Designing a nanobody against an Actinoplanes DUF3562 protein

The target is a DUF3562 domain-containing protein from Actinoplanes, possibly just one domain of it. The site spans helices and loops and mixes hydrophobic side chains with charged ones.

Target sequence: MRDPPVTGDAGGMSDDGKAAVSAKEAQALDHVARSVRDRYPGVPTEAIAERVRSAHQRYADARVRDFVPLLVERELMAELRASGRPS

The binder is a 122-residue nanobody that starts without a reliable pose on the target.

Starting sequence: QVQLQESGGGLVQAGGSLRLSCAASGRDLGVNILGWFRQAPGKEREFVAAVVVDIDSIYNADSVKGRFTISRDNAKNTVSLQMNSLKPEDTAVYYCAALHFKYNPPDMYEYWGQGTQVTVSS

Predicted complex (target, then binder):
């Protein structure tokens, strides 16, 4: 079985619940990345993106997705604030 | 068995202010996050503001920064949302929400209030 070629999905009119939830969550995570960059401007953009991706993966099984961007933001802020953790 | 009760919603003119309150009752299960979401008709529910209780950190959505202030009253186990400079686009049902993490086994418990209507007229 072969996938048909996708020549661009210009028709965004259809309500695809899975894609819409993913797009909303992706936009919220982009806002998280911007918030973290604003707070920690010395951290490279790519490093923040990797931390967002890693934290987001930890909440892959969350039933209620509404909290996921907040949980990701909380985790990143805690990690970066505690970067000088005593040892 | 945490119950959340919102109060303070209503009708206000653009530029006005409202203060929402949320009281948690029942057994306190060590709620980790306490905050506010809102949902306008025909739109998806969106995050507004929250307090991460264990580190006492406050988070706000970009759309409300500088206008809304969340605060927690430790004495009454309540969270409040002071809403200033209200705009018609702030019209929504506002929900108090609480989240408790359990880590052995890993799970999340969420609690939602019934919602309170905020209507901002132009």
């Amino acid at each position: 079985m072969r996938d048909p070629p996708v020549t661009g999905d210009a028709g965004g009119m259809s309500d695809d619940g899975k894609a819409a939830v993913s797009a909303k969550e992706a936009q919220a995570l982009d806002h998280v990345a911007r918030s973290v960059r604003d707070r920690y401007p010395g951290v490279p953009t790519e490093a923040i993106a990797e931390r967002v991706r890693s934290a987001h993966q930890r909440y892959a099984d969350a039933r209620v997705r509404d909290f996921v961007p907040l949980l990701v933001e909380r985790e990143l802020m805690a990690e970066l604030r505690a970067s000088g953790r005593p040892s | 068995q945490v119950q959340l009760q919102e109060s303070g919603g209503g009708l206000v003119q653009a530029g006005g202010s409202l203060r929402l309150s949320c009281a948690a009752s029942g057994r306190d299960l060590g709620v980790n996050i306490l905050g506010w979401f809102r949902q306008a008709p025909g739109k998806e529910r969106e995050f507004v503001a929250a307090v991460v209780v264990d580190i006492d950190s406050i988070y706000n959505a970009d759309s409300v920064k500088g206008r809304f202030t969340i605060s927690r009253d430790n004495a009454k186990n309540t969270v409040s949302l002071q809403m200033n400079s209200l705009k018609p686009e702030d019209t929504a049902v506002y929900y108090c929400a609480a989240l408790h993490f359990k880590y052995n086994p890993p799970d999340m418990y969420e609690y939602w209030g019934q919602g309170t209507q905020v209507t901002v007229s132009s």

Numbering runs sequentially along each chain, not by an antibody scheme, and every edited residue is the binder's. All structures and outcomes here are computed predictions, untested by experiment.

1. Asp54Glu and Ile55Leu alter CDR2, and Ala98Asp adds a charge to CDR3. None of the old residues has dependable contacts. Would you keep this variant or drop it? Prediction: Drop it; modelled binding suffers. The binder still finds no settled position, so contacts cannot explain the decline.

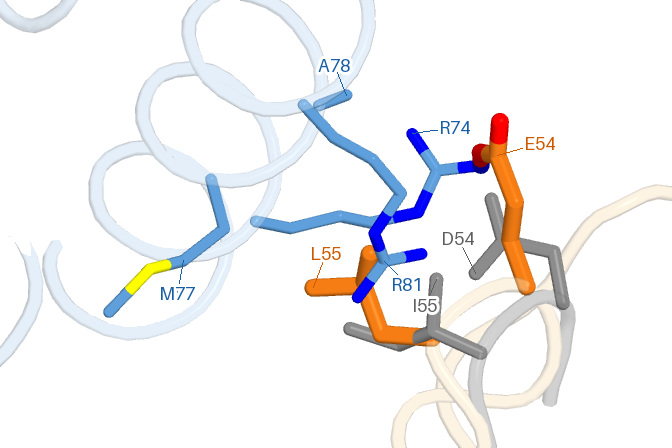
Ile55Leu and Asp54Glu near target Arg74, Met77 and Arg81, with old side chains gray, new ones orange and target residues blue. Dashes in these pictures mark polar contacts in a single prediction; the text counts only contacts that most of the models share.

2. Tyr59Gln replaces an aromatic CDR2 residue, which has no defined contacts, with a slimmer amide. Would it likely compromise the binder's hold on the target? Prediction: Unlikely; the hold is expected to tighten greatly. A clear pose emerges, with binder Gln59 against target Leu70 and Glu73. Without an earlier pose to compare, the reason is uncertain. This variant becomes the current lead.

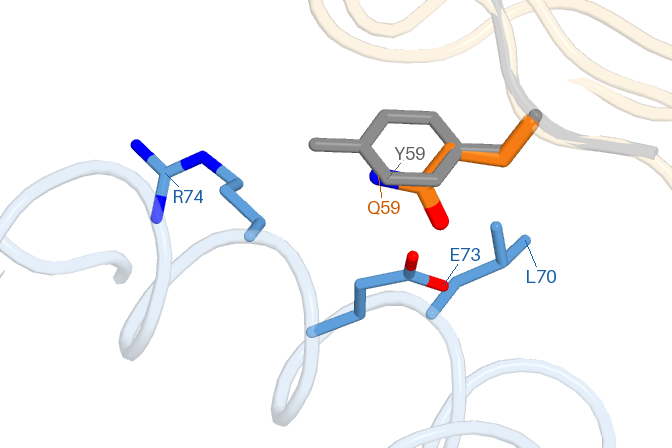
Tyr59Gln beside target Leu70, Glu73 and Arg74, with the old binder laid onto the new pose.

3. Met108Leu changes a CDR3 residue that rests on target Pro5, Thr7 and Leu71. Which word fits the variant's binding: stronger or weaker? Prediction: Much weaker. The binder no longer has a reliable pose. In this design, the flexible, unbranched methionine may fit the surface in a way leucine cannot.

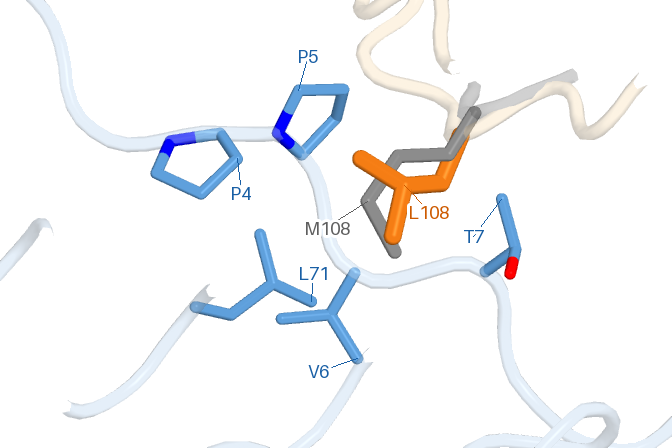
Met108Leu laid onto the earlier pose, near target Pro5, Thr7 and Leu71.

4. Glu110Asp shortens a CDR3 acid that lies against target Val64 and Phe67. Does it represent an improvement in binding? Prediction: No, a computed regression. Binder Asp110 forms a salt bridge with target Arg63 instead, the pose shifts, and binder Ile55 lets go of target Met1 and Arg81. The shorter side chain probably lacks the reach to maintain the old packing.

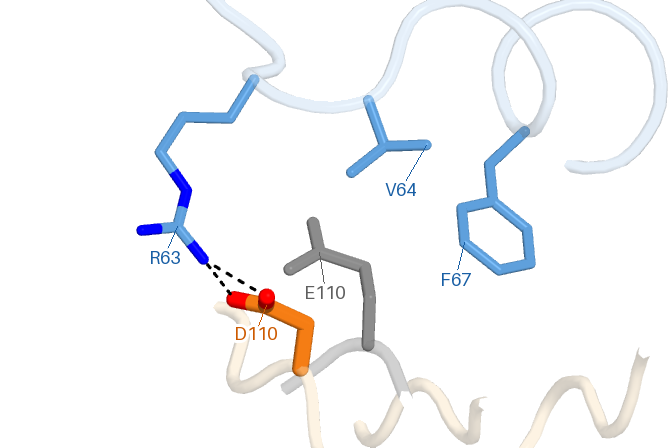
Glu110Asp with target Arg63, Val64 and Phe67.

5. Asp54Leu removes a CDR2 acid that touches target Met1 and forms a salt bridge with target Arg74. Does the variant still hold onto the target as well as before? Prediction: No, its modelled hold is far poorer. No dependable pose remains. Leucine cannot pair with arginine, which suggests that the current lead relies on a negative charge near target Arg74.

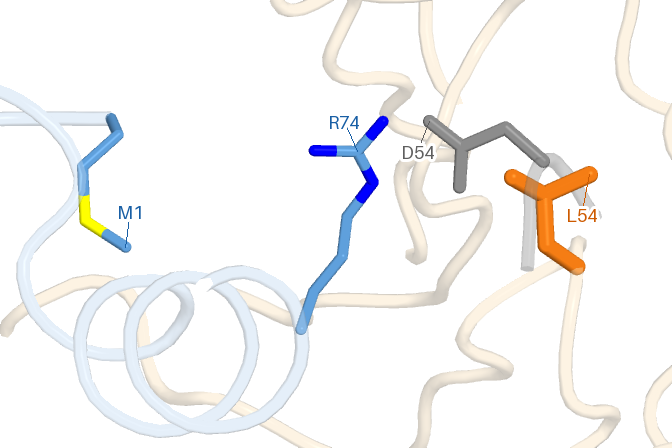
Asp54Leu with target Met1 and Arg74.

6. Val52Leu enlarges a CDR2 residue that sits against target Arg74. Is this a variant to keep or to drop? Prediction: Drop it; predicted binding weakens. Binder Leu52 still meets that arginine, but the pose moves and binder Arg45 loses its salt bridge to target Asp66. Extra bulk with no complementary charge may displace the binder for little return.

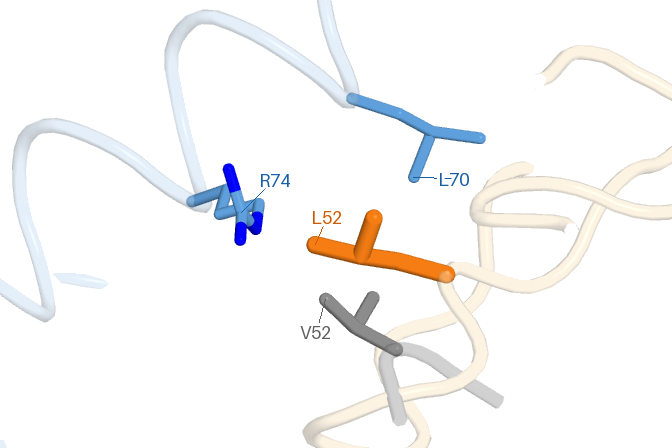
Val52Leu with target Leu70 and Arg74.

7. Ile55Thr, Ser57Thr and Gln59Tyr all fall in CDR2. The isoleucine touches target Met1 and Arg74, and its backbone hydrogen-bonds to target Arg81. The serine grazes target Arg39 and Met77, and the glutamine lies on target Leu70 and Glu73. Would these edits likely compromise the hold? Prediction: Yes, a severe loss is expected. The pose becomes uncertain. Losing the isoleucine's hydrophobic surface may contribute, but no single edit can be blamed.

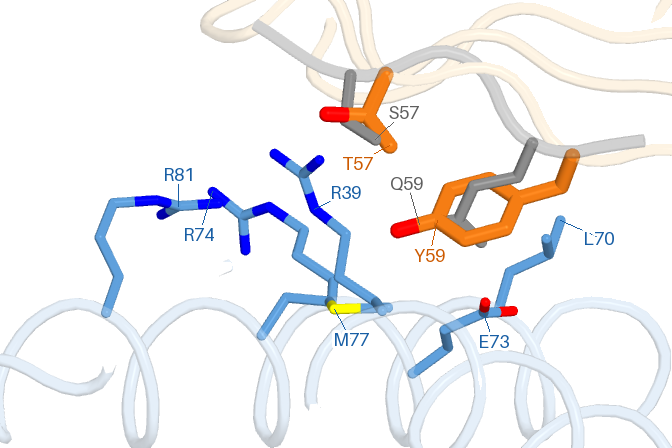
Gln59Tyr and Ser57Thr near target Arg39, Leu70, Glu73 and Met77.

8. Val52Glu, Gln59Tyr and Glu110Gln come together. The valine contacts target Arg74, the glutamine target Leu70 and Glu73, and the glutamate target Val64 and Phe67. Is binding stronger or weaker? Prediction: Stronger. All three positions keep those partners. Binder Glu52 adds a salt bridge to target Arg74 as binder Asp54 gives up its own, and binder Tyr59 also leans on that arginine. Binder Gln110 hydrogen-bonds to target Asp66, which glutamate may have repelled. Better charge matching is a plausible cause, though the credit cannot be divided. All three edits enter the current lead.

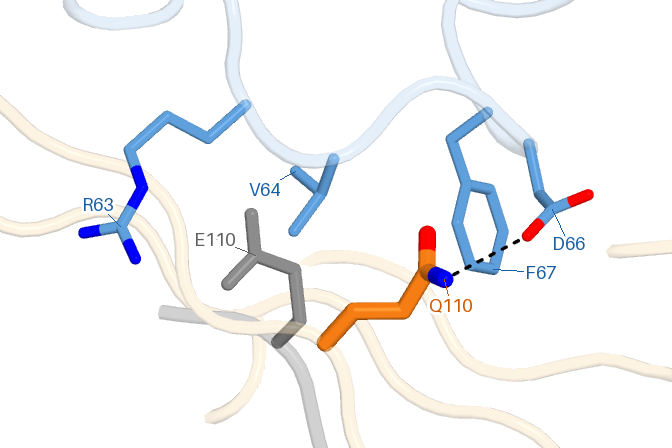
Glu110Gln with target Arg63, Val64, Asp66 and Phe67.

9. Met108Val shortens the CDR3 methionine, now nestled among the target's Pro5, Tyr59, Val64 and Leu71. Is this an improvement in binding? Prediction: No, a large modelled regression. Valine reaches only target Pro4 and Pro5, and binder Tyr103 loses its hydrogen bond to the backbone of target Asp3. A short, branched side chain seems unable to span the gap between the target's N-terminal loop and its helix.

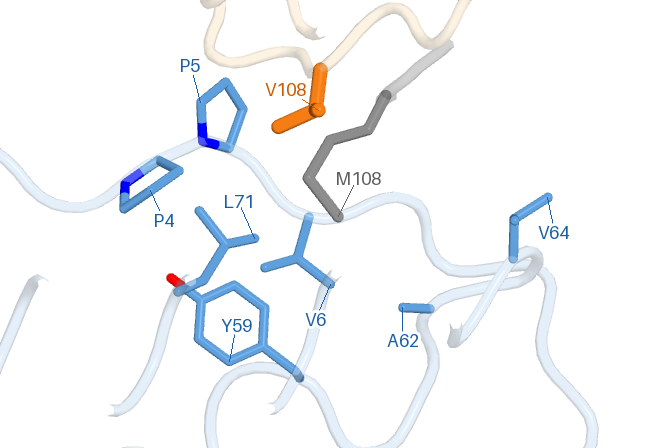
Met108Val among the target's Pro4, Pro5, Tyr59, Val64 and Leu71.

10. Phe101Ile, Pro106Ser and Met108Leu reshape CDR3. The phenylalanine covers target Pro4, Pro5 and Leu71, the proline brushes target residues 5 to 7, and the methionine sits as in round 9. Does the variant hold on as well as before? Prediction: Yes, about as well, as computed. In a shifted pose, binder Ile101 makes only glancing contact, while binder Ser106 meets target Asp61 and Ala62, and binder Leu108 meets target Ala62 and Leu71. These gains may offset the losses, so leucine's cost in round 3 appears to depend on its surroundings. The edits are not carried forward.

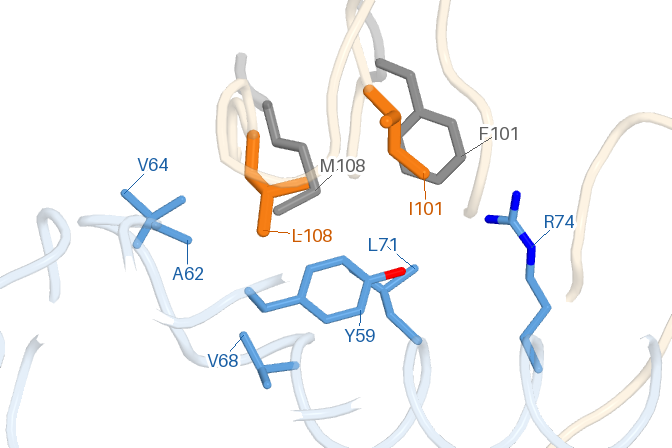
Met108Leu and Phe101Ile near target Ala62, Leu71 and Arg74, with the old binder laid onto the new pose.

11. Glu52Gln swaps the acid paired with target Arg74 for an amide of similar size. Is that likely to compromise the hold? Prediction: Yes, the predicted hold loosens sharply. Binder Gln52 scarcely reaches the arginine, the pose shifts, and binder Phe101 leaves target Pro4 and Pro5. Since the shape hardly changes, charge is probably what counts here.

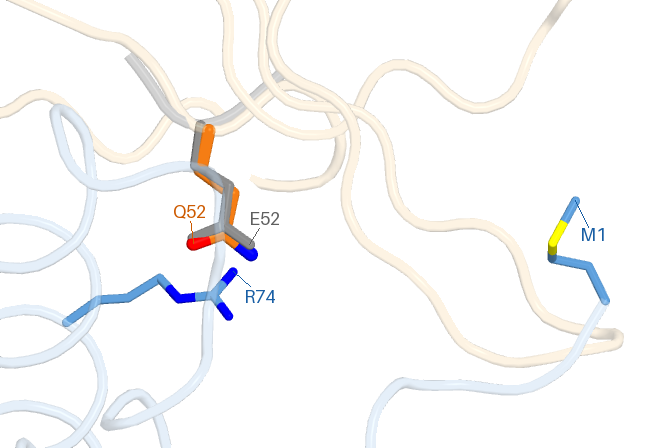
Glu52Gln with target Met1 and Arg74.

12. Ile33Phe enlarges a CDR1 residue lying on target Phe67 and Leu70, while Asp56Gly removes a CDR2 side chain with no consistent target contact. Would you keep the pair or drop it? Prediction: Keep it; computed binding improves. Binder Phe33 retains both partners and adds target Leu71 and Arg74, while binder Gly56 stays clear of the target. The broad ring probably covers this largely hydrophobic helix face more fully, although glycine could help by altering the loop. Both edits join the current lead.

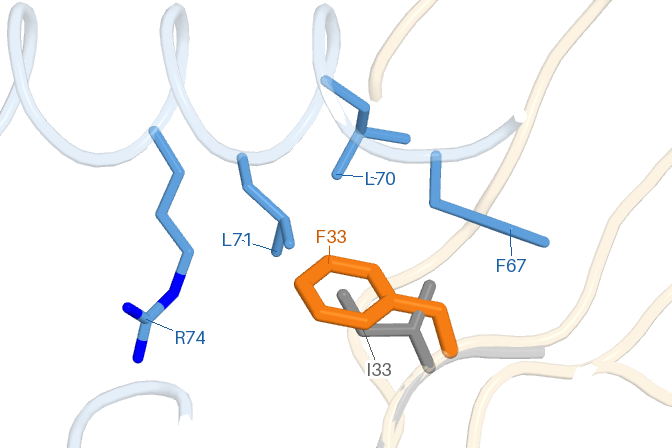
Ile33Phe with target Phe67, Leu70, Leu71 and Arg74.

13. Asn32Arg and Phe33Gly change neighbours in CDR1. The asparagine has no lasting target contact, while the ring spans target Phe67, Leu70, Leu71 and Arg74. Stronger or weaker binding? Prediction: Far weaker. The binder loses its defined pose. Removing the ring likely leaves a hollow in the interface, though the added arginine may also play a part.

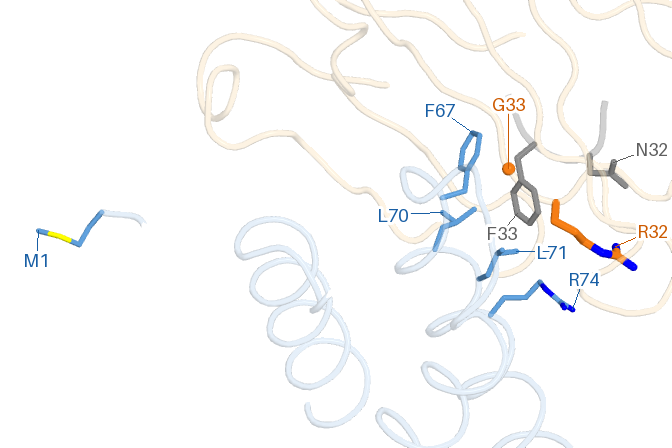
Phe33Gly and Asn32Arg near target Phe67, Leu70, Leu71 and Arg74.

14. In CDR3, Leu99Phe enlarges a residue touching target Phe67 and Leu71, and Asp107Asn neutralizes the salt-bridge partner of target Arg63. Does this improve binding? Prediction: No, a steep decline is predicted. Binder Phe99 keeps the same partners, but binder Asn107 has no steady one, and in the altered pose binder Phe101 comes off target Pro4 and Pro5. The lost charge pair, crowding by the ring, or both could be responsible.

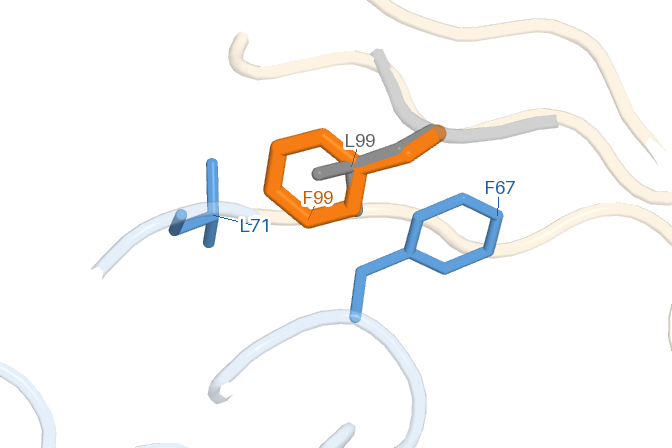
Leu99Phe beside target Phe67 and Leu71, with the old binder laid onto the new pose.

15. Ala98His, Pro106Met and Gln110Ile also alter CDR3. The alanine skims target Phe67, and the proline target Pro5 and Val6. The glutamine lies on target Val64, Asp66 and Phe67, hydrogen-bonding to that aspartate and to the backbone of target Arg65 and Asp66. Would the hold likely suffer? Prediction: Yes, the modelled hold suffers greatly. Binder Ile110 keeps the packing without the hydrogen bonds, binder His98 finds no stable partner, and the pose shifts. Binder Met106 reaches the target's Tyr59, Asp61 and Ala62. The missing hydrogen bonds are a plausible cause, but they are not tested alone.

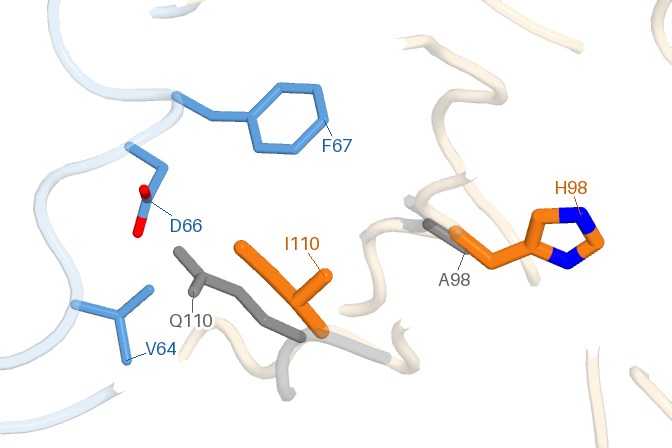
Gln110Ile and Ala98His near target Val64, Asp66 and Phe67, with the old binder laid onto the new pose.

16. Asp54Ala, Tyr103Ser and Tyr109Glu are combined. Binder Asp54 now has no steady contact, binder Tyr103 rests on target Pro5 and hydrogen-bonds to the backbone of target Asp3, and binder Tyr109 grazes target Arg63. Does the variant still hold on as well? Prediction: Yes, the expected hold is about equal. Binder Ala54 and Ser103 make no lasting contact, and binder Glu109 brushes target Val64. As the pose moves, binder Pro106 gains target Ala62, while binder Phe101 leaves the target's prolines and binder Asp107 loses its salt bridge. The contacts do not explain why this costs so little. The current lead stays.

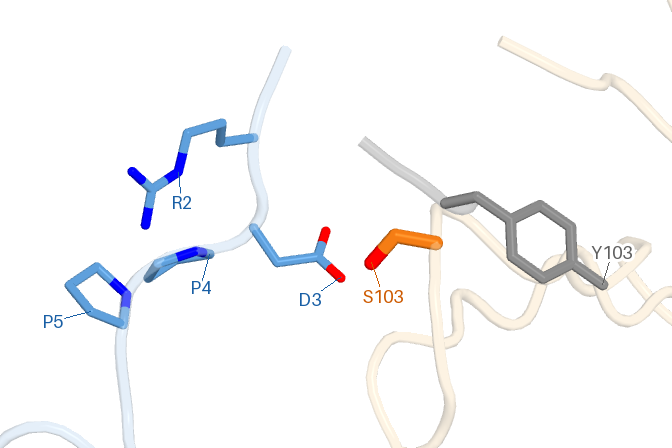
Tyr103Ser with target Arg2, Asp3, Pro4 and Pro5.

The best design overall comes from round 12 and is predicted to bind far better than the start. It carries Ile33Phe, Val52Glu, Asp56Gly and Glu110Gln, with binder position 59 back to tyrosine.

Final sequence: QVQLQESGGGLVQAGGSLRLSCAASGRDLGVNFLGWFRQAPGKEREFVAAVEVDIGSIYNADSVKGRFTISRDNAKNTVSLQMNSLKPEDTAVYYCAALHFKYNPPDMYQYWGQGTQVTVSS

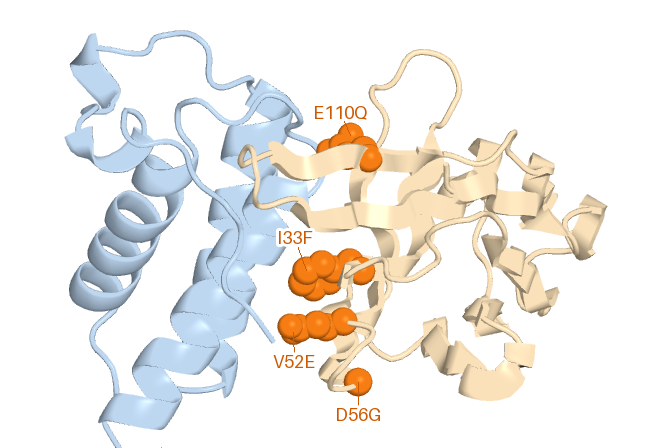
The final complex, with the target pale blue, the binder pale orange and side chains that differ from the start as orange spheres.

What does this target want from a binder? The predictions favor hydrophobic cover over target Phe67, Leu70 and Leu71, supplied by binder Phe33, Leu99 and a long, flexible Met108, alongside framework Phe37 and Phe47. They favor an acid facing target Arg74, first binder Asp54 and later Glu52. At binder position 110 they lean toward glutamine, which can both pack and hydrogen-bond around target Asp66. The preference at binder position 59 depends on the accompanying edits, and binder Phe101 and Tyr103 appear replaceable in some combinations.

The predictions argue against removing the charge paired with target Arg74 or shortening binder residues 108 and 110. With less certainty, because the edits come in groups, they also disfavor glycine at binder position 33, a purely hydrophobic residue at 110, and Leu99Phe together with Asp107Asn.